Mutations in a nanobody directed at a Sphingobacterium acetyltransferase

The target is an acetyltransferase (GNAT) family protein from Sphingobacterium.

Target sequence: MVLIRAYELRDRDVVLNIMQENIPAYFAQDEKEDLKYYLDFEMQQFFVLEVDNRVVACSGITVELEEHRAVICWDMVLPAEQGKGYGKKLLEHRIAILKELKTIDRIIVRTSQRTYLFYQKNGFVLNQIVKDYWAKDFDLYSMELLS

Starting nanobody, numbered sequentially along the chain: QVQLVETGGGLVQPGGSLRLSCTASGFDFKYFGMNWVRQAPGKGLEWLSGITGRGGITYYADSVKGRFTISRDNAKNTLYLQMNSLQPDDTAVYFCAKEKGSRGDPDYSLSGLDYWGQGTQVTVSS

Folding the sequences together gives this model.
Amino acid sequence: MVLIRAYELRDRDVVLNIMQENIPAYFAQDEKEDLKYYLDFEMQQFFVLEVDNRVVACSGITVELEEHRAVICWDMVLPAEQGKGYGKKLLEHRIAILKELKTIDRIIVRTSQRTYLFYQKNGFVLNQIVKDYWAKDFDLYSMELLS
Amino acid sequence: QVQLVETGGGLVQPGGSLRLSCTASGFDFKYFGMNWVRQAPGKGLEWLSGITGRGGITYYADSVKGRFTISRDNAKNTLYLQMNSLQPDDTAVYFCAKEKGSRGDPDYSLSGLDYWGQGTQVTVSS
Repeated sequence: MVLIRAYELRDRDVVLNIMQENIPAYFAQDEKEDLKYYLDFEMQQFFVLEVDNRVVACSGITVELEEHRAVICWDMVLPAEQGKGYGKKLLEHRIAILKELKTIDRIIVRTSQRTYLFYQKNGFVLNQIVKDYWAKDFDLYSMELLS
Repeated sequence: QVQLVETGGGLVQPGGSLRLSCTASGFDFKYFGMNWVRQAPGKGLEWLSGITGRGGITYYADSVKGRFTISRDNAKNTLYLQMNSLQPDDTAVYFCAKEKGSRGDPDYSLSGLDYWGQGTQVTVSS
């Protein structure tokens, strides 16, 4: 019923729609260009979550080898499907992958004041706040998973 | 191929002003944060200022806050540093540098920068 799988190019439009439906509650409109650029040119490992063959959530990993760290990125759930544990399922899936990598010392996330509590409840500690970093009224909350 | 070319350096008297430019090519400029870094004679690299890809957010080291202004013109692929109230200890080679990823590294350290220009000399002398 619920399936996590790798992103495929056919998912691009639905992923962009998931982001659009989270604007402005969780993202600024300007950030949609950042997602387009990420999907087209910077993506490493990106996942979608399906419920009954419908993509309802997505999330990614970026490994930064020189820094010996991995970044949790682009966690989004369709608003109508929020509160059903899908974000946590995607997070646990990615943490399991990352814990098997021997070259990674740190797992971080760069999120906002609108969503940081989700990560805090899942073992991340807030290290830095940068006001209006993403856009006006969208602060950077930089967080790291406790080992 | 990523290329960053600084211009606008030169000799200026104490209290004077200069505007540096950095012309970028070889990457989608508007998606990347950009930074200015300097190296005074016999000293290490000092981070000065950063700006996000769309130019909405700017950051400054305490040593230059209030005197220097970073800006960008994404239509011209150009980064700027307006330097006012220059002092002799501002004498250095000034570099522009590109952030590694399109979403930047918020710690504003030198480790987050992957491509650098050749630098332009600024000399503040009475």

All structures and outcomes below are computed predictions that have not been tested experimentally.

The first variant combines G101K and P106E in the binder's CDR3. G101 only grazes target E42, while P106 rests against target R110, Y133 and L140. Predicted binding is reduced, and the starting design remains the running best. The model cannot place the variant reliably, so no contacts show which mutation is responsible.

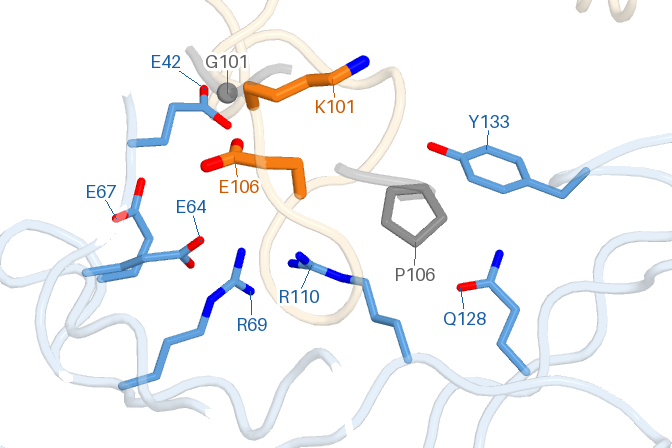
G101K and P106E overlaid on the earlier pose near target E42, R110 and Y133, with old side chains gray, new ones orange and target residues blue. Only one of the repeated predictions is pictured each time, with dashes for its possible hydrogen bonds; the text follows the consensus of the predictions, so the two can differ.

In CDR1, Y31F replaces a tyrosine that lies against target E33 and Y37 and hydrogen-bonds to E33. The modelled interaction gets stronger, and the mutation is carried forward. F31 touches both residues without the hydrogen bond, suggesting that the ring supplies the useful contact and the hydroxyl does not repay the cost of shedding water.

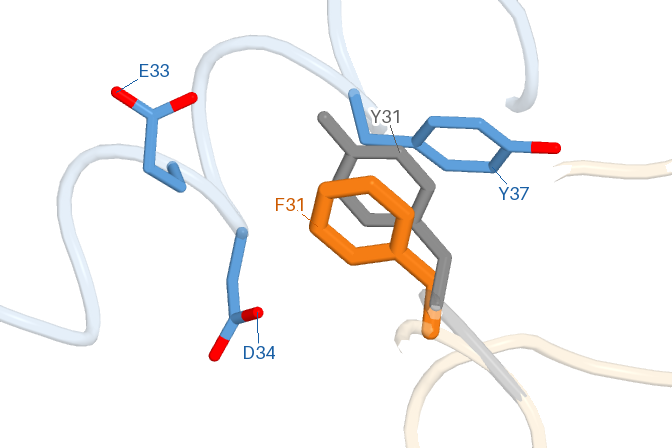
Y31F beside target E33, D34 and Y37.

S102H and P106Y are next made together. Binder S102 touches target Y37 and hydrogen-bonds to E42 through both backbone and side chain, while P106 now sits against target V130, Y133 and L140. By the model, this variant is far less likely to bind. It has no dependable pose, and the two effects cannot be separated.

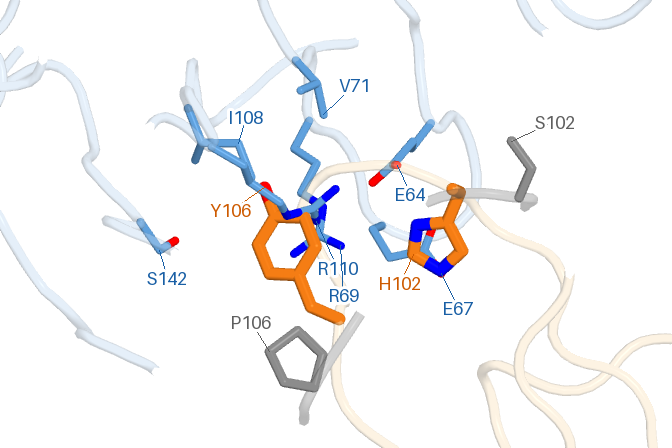
S102H and P106Y overlaid on the earlier pose, with target E64, E67, R69 and R110.

Another CDR3 pair is R103L with G104R. R103 forms salt bridges with target E31 and D34 and leans on W74 and W134, whereas G104 just brushes target R110 and Y133. The pair is expected to reduce affinity sharply. No reliable complex emerges; lost salt bridges, crowding at the former glycine, or both could be the cause.

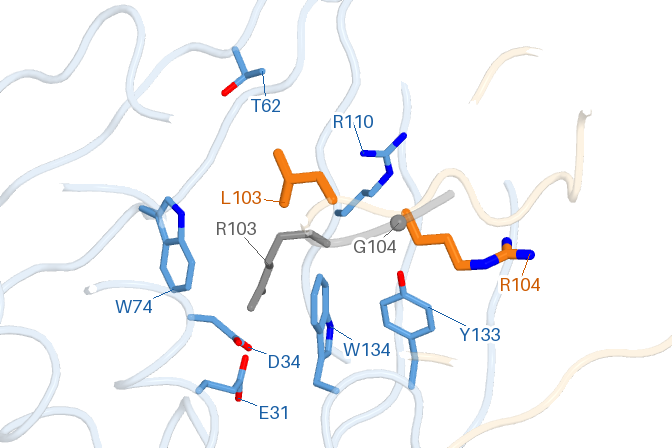
R103L and G104R among target E31, D34, W74, R110, Y133 and W134.

In CDR2, I57D changes an isoleucine that contacts target D132. Predicted binding is greatly reduced. The model settles on no clear pose, but repulsion between the new carboxylate and D132 is a plausible reason.

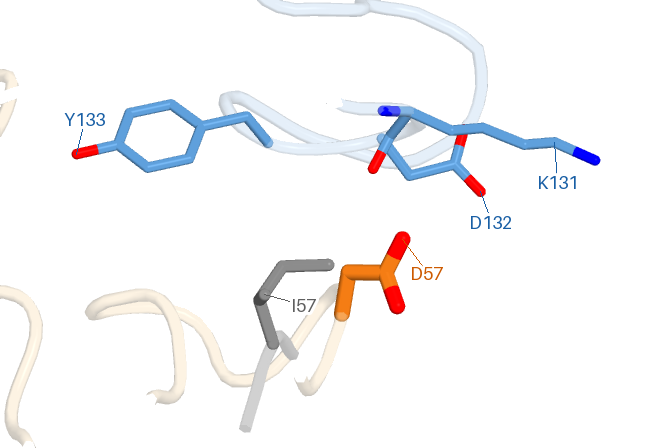
I57D next to target K131, D132 and Y133.

G101Y puts an aromatic side chain on the CDR3 glycine that skims target E42. The mutation is predicted to be helpful and joins Y31F in the running best. Y101 lies against target E64 and hydrogen-bonds to E67, although binder S102 loses contact with target Y37. The tyrosine probably gains by reaching an acidic surface that glycine leaves unused.

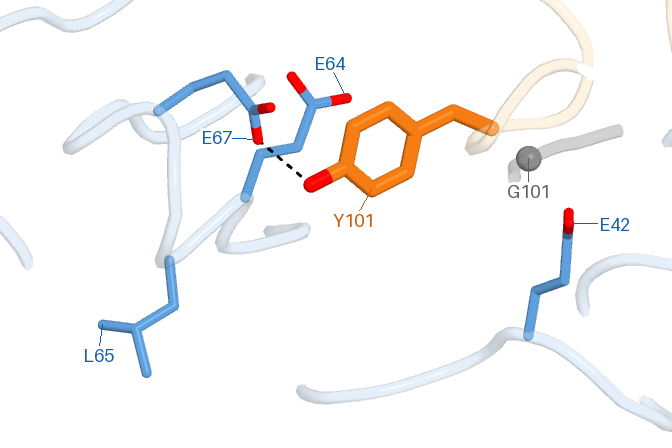
G101Y with target E42, E64, L65 and E67.

P106Y is then made alone, replacing the proline nestled against target V130, Y133 and L140. The modelled interaction gets weaker. Y106 makes only glancing contact with target R110, Q128 and L140, so its large ring appears unable to settle on the nonpolar patch that proline covers.

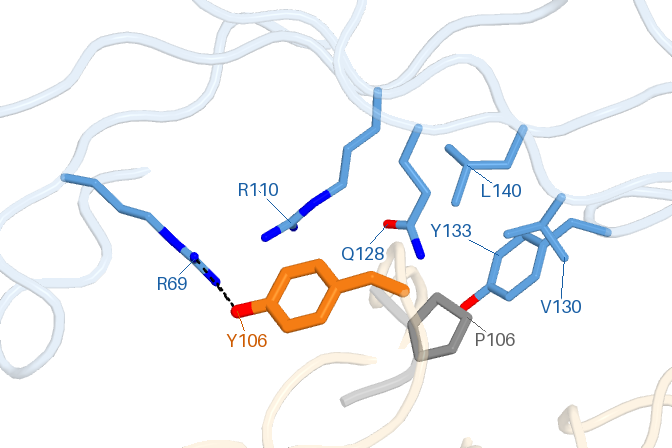
P106Y near target R110, Q128, V130, Y133 and L140.

Y101H exchanges the tyrosine that touches target E64 and bonds to E67 for a smaller ring. This is expected to reduce affinity. H101 keeps the E64 contact and adds a hydrogen bond there, but no longer engages E67, possibly because it is too short to span both glutamates.

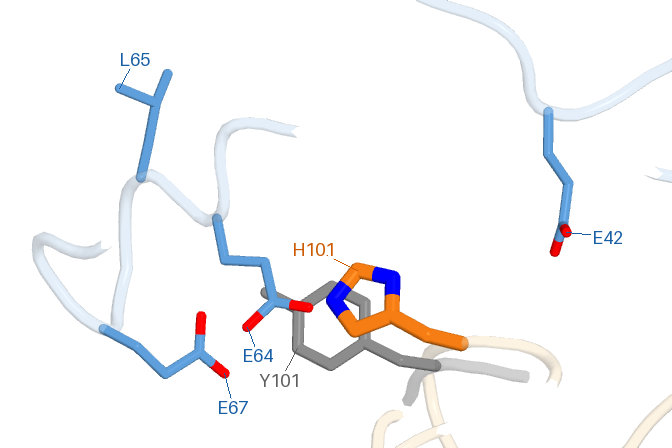
Y101H beside target E42, E64, L65 and E67.

Y101F removes only the hydroxyl of the same tyrosine, the group that bonds to target E67. Predicted binding is reduced, so Y101 stays. F101 still lies against target E64, but the E67 bond is gone, as is a contact between binder I57 and target Y133. Unlike the hydroxyl at binder position 31, this one seems to contribute.

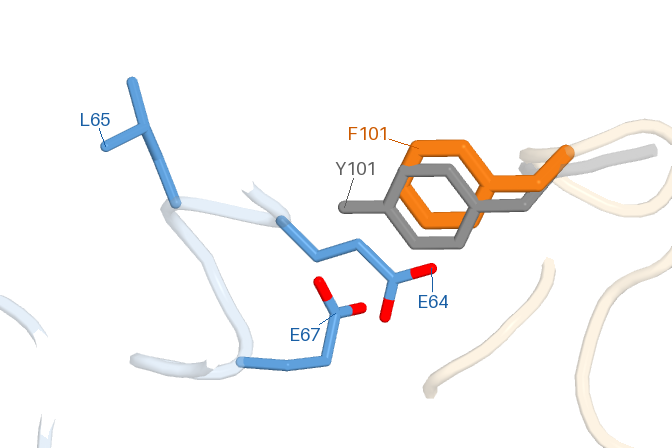
Y101F with target E64, L65 and E67.

In CDR2, R54K alters an arginine that forms a salt bridge with target D34 and hydrogen-bonds to the backbone of W134. Predicted binding is essentially unchanged, and the running best keeps R54. Lysine preserves the salt bridge and bonds to the backbone of target D30 instead, which suggests that either positive side chain can serve here.

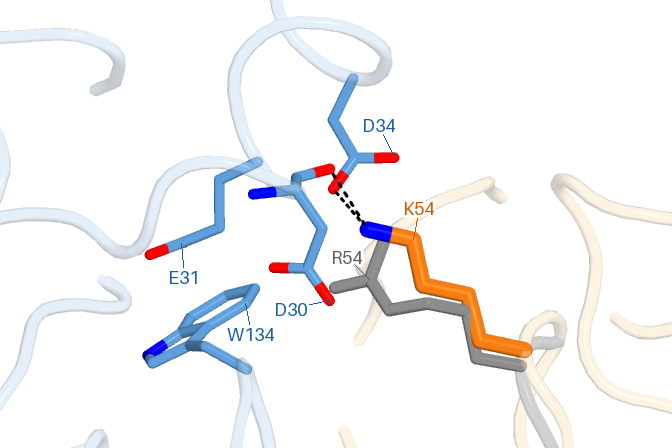
R54K among target D30, E31, D34 and W134.

S102H is next paired with G112L, also in CDR3. S102 hydrogen-bonds to target E42, and G112 has no consistent partner. The model rates this variant more likely to bind, and both mutations are carried forward. H102 touches and hydrogen-bonds to both target D34 and E42, L112 rests on target E67, and binder K30 gains a salt bridge with target E33. Bridging two carboxylates and widening the contact area may both help, but neither mutation can be credited alone.

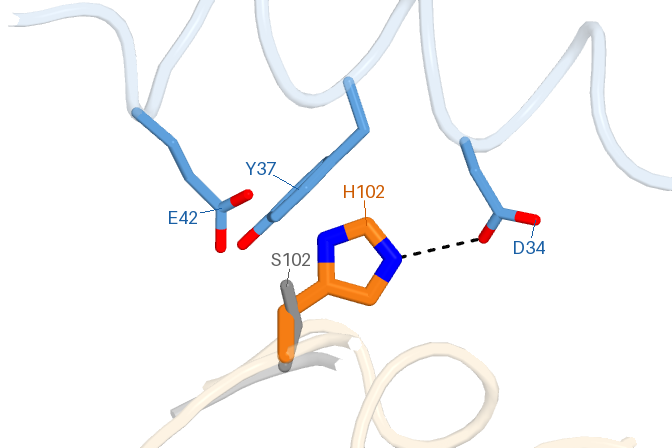
S102H with target D34, Y37 and E42.

Y101R places a positive charge where tyrosine now lies across target E64 and E67 and bonds to E67. The modelled interaction gets much weaker. R101 forms salt bridges with both glutamates, but it also approaches target R69, and binder L112 loses its E67 contact. Repulsion from R69 and disturbed packing may outweigh the new ion pairs.

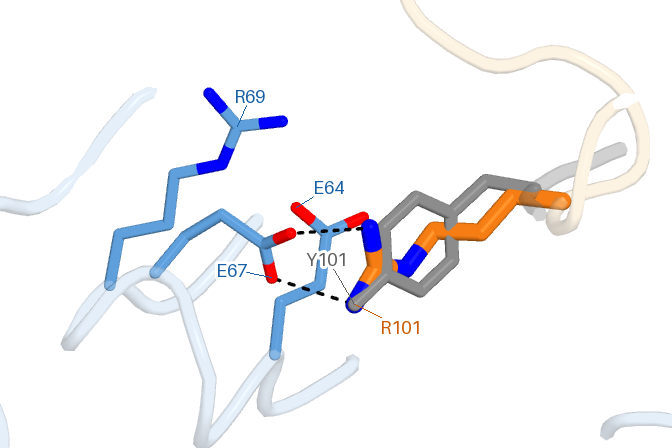
Y101R near target E64, E67 and R69.

F31M and F32Y change adjacent CDR1 rings, both of which touch target Y37, with F31 also touching E33. Together they are predicted to be harmful. The new residues keep those contacts and Y32 adds a hydrogen bond to Y37, but binder R54 loses its packing against target D30 and its bond to the W134 backbone. A small shift of the binder might explain this, though it cannot be assigned to either mutation.

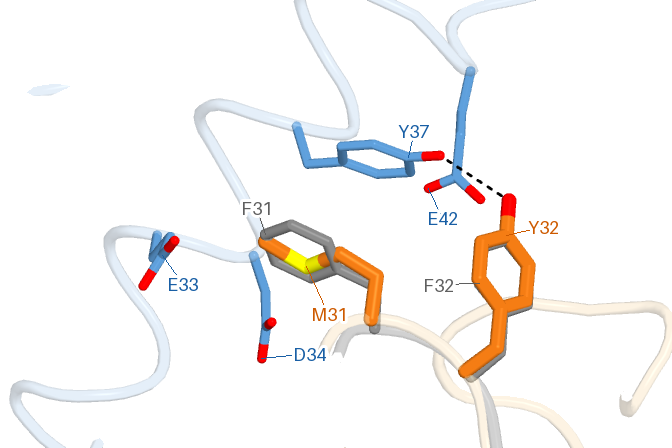
F31M and F32Y beside target E33, D34, Y37 and E42.

P106S substitutes a small polar residue for the proline on target V130, Y133 and L140. Affinity is expected to fall. S106 retains Y133 and hydrogen-bonds to target Q128, but leaves V130 and L140, and the salt bridge from binder K30 to target E33 disappears. The added polar bond seems a poor trade for the nonpolar contacts.

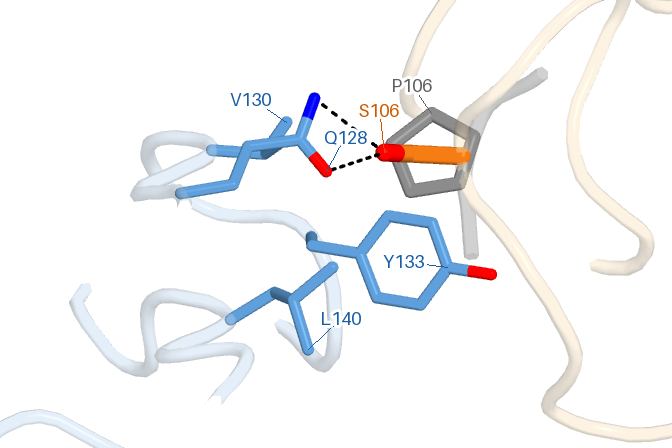
P106S with target Q128, V130, Y133 and L140.

H102Q replaces the histidine that touches and bonds to target D34 and E42. Predicted binding drops steeply. Q102 keeps only the packing against D34 and the bond to E42, and binder K30 again loses its salt bridge. The rigid imidazole probably holds both carboxylates more effectively than a flexible amide does.

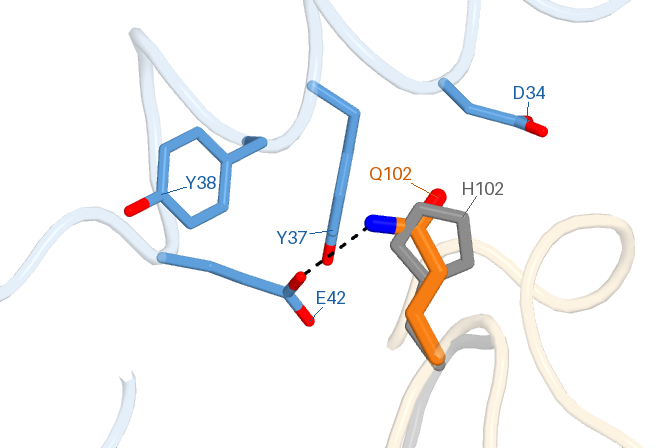
H102Q among target D34, Y37, Y38 and E42.

P106L offers a larger nonpolar side chain to the proline's partners, target V130, Y133 and L140. The variant is much less likely to bind, according to the model. L106 touches all three, so the local contacts do not explain the result. Binder Y101 does lose its bond to target E67, hinting that proline also maintains the shape of CDR3.

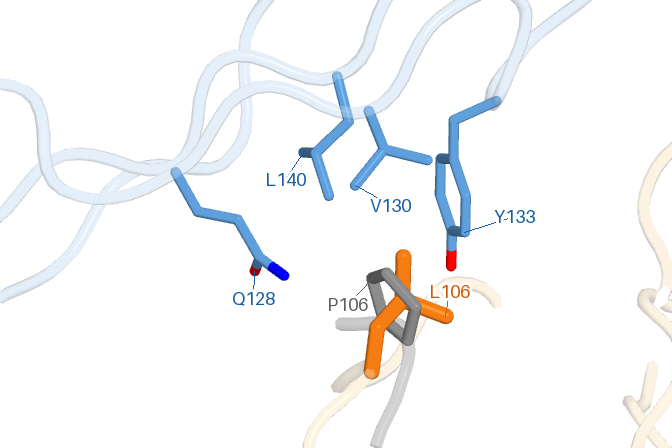
P106L next to target Q128, V130, Y133 and L140.

Y101N puts a short amide in place of the tyrosine spanning target E64 and E67. It is predicted to be very harmful. N101 makes only a hydrogen bond to E64. Elsewhere, binder H102 shifts its D34 bond to that target residue's backbone and touches target Y38, binder Y59 meets target Y133, and the binder's K30 salt bridge and G104 backbone bond to Y133 are lost. Without the ring, the interface appears to rearrange less favorably.

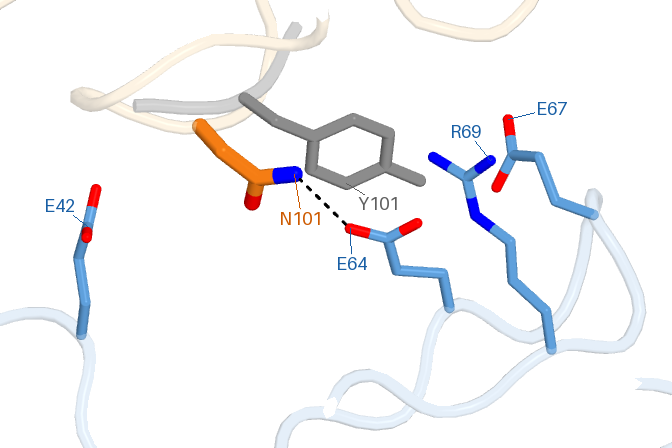
Y101N near target E42, E64, E67 and R69.

R103V removes the arginine that pairs with target E31 and D34 and lies against W74 and W134. The modelled interaction becomes far weaker. V103 touches only W134, while binder K30 loses its salt bridge and binder P106 parts from target Y133. This site likely needs both charge and length, consistent with the earlier variant containing R103L.

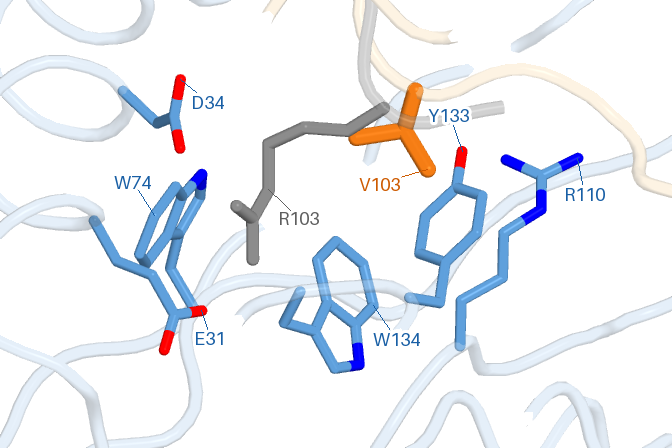
R103V with target E31, D34, W74 and W134.

The best design overall carries Y31F, G101Y, S102H and G112L. Its predicted binding is greatly improved over the starting design, and its interface is modelled with confidence.

Final sequence: QVQLVETGGGLVQPGGSLRLSCTASGFDFKFFGMNWVRQAPGKGLEWLSGITGRGGITYYADSVKGRFTISRDNAKNTLYLQMNSLQPDDTAVYFCAKEKYHRGDPDYSLSLLDYWGQGTQVTVSS

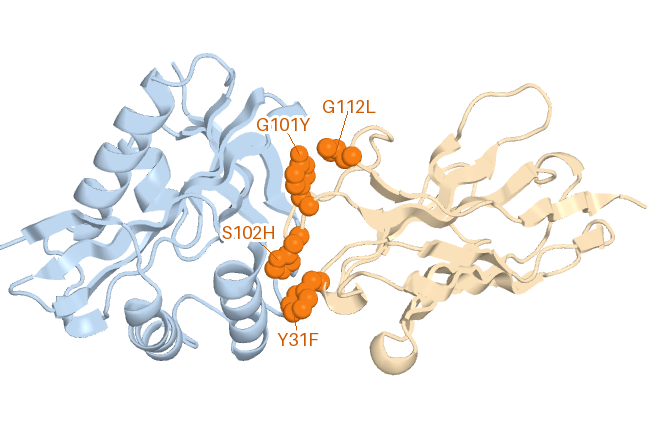
The final complex, with the target pale blue, the binder pale orange and side chains that differ from the start as orange spheres.

The predictions favor a binder that meets this largely acidic surface with rings and well-placed positive charges, chiefly from CDR3. Binder position 103 favors arginine, reaching target E31 and D34 alongside two tryptophans. Position 101 favors tyrosine, with its ring on target E64 and its hydroxyl bonded to E67. Histidine at 102 bridges target D34 and E42, accompanied by leucine at 112 on target E67, and proline at 106 suits the target's V130, Y133 and L140 patch. Outside CDR3, the model favors phenylalanines at 31 and 32 against target Y37, isoleucine over aspartate at 57, and either arginine or lysine at 54 beside target D34.

The predictions argue against an acidic residue near target D132, a positive charge at binder 101 near target R69, shorter side chains at 101 or 103, and replacing P106. An extra hydrogen bond or salt bridge tends not to improve predicted binding when it costs packing or disturbs contacts elsewhere.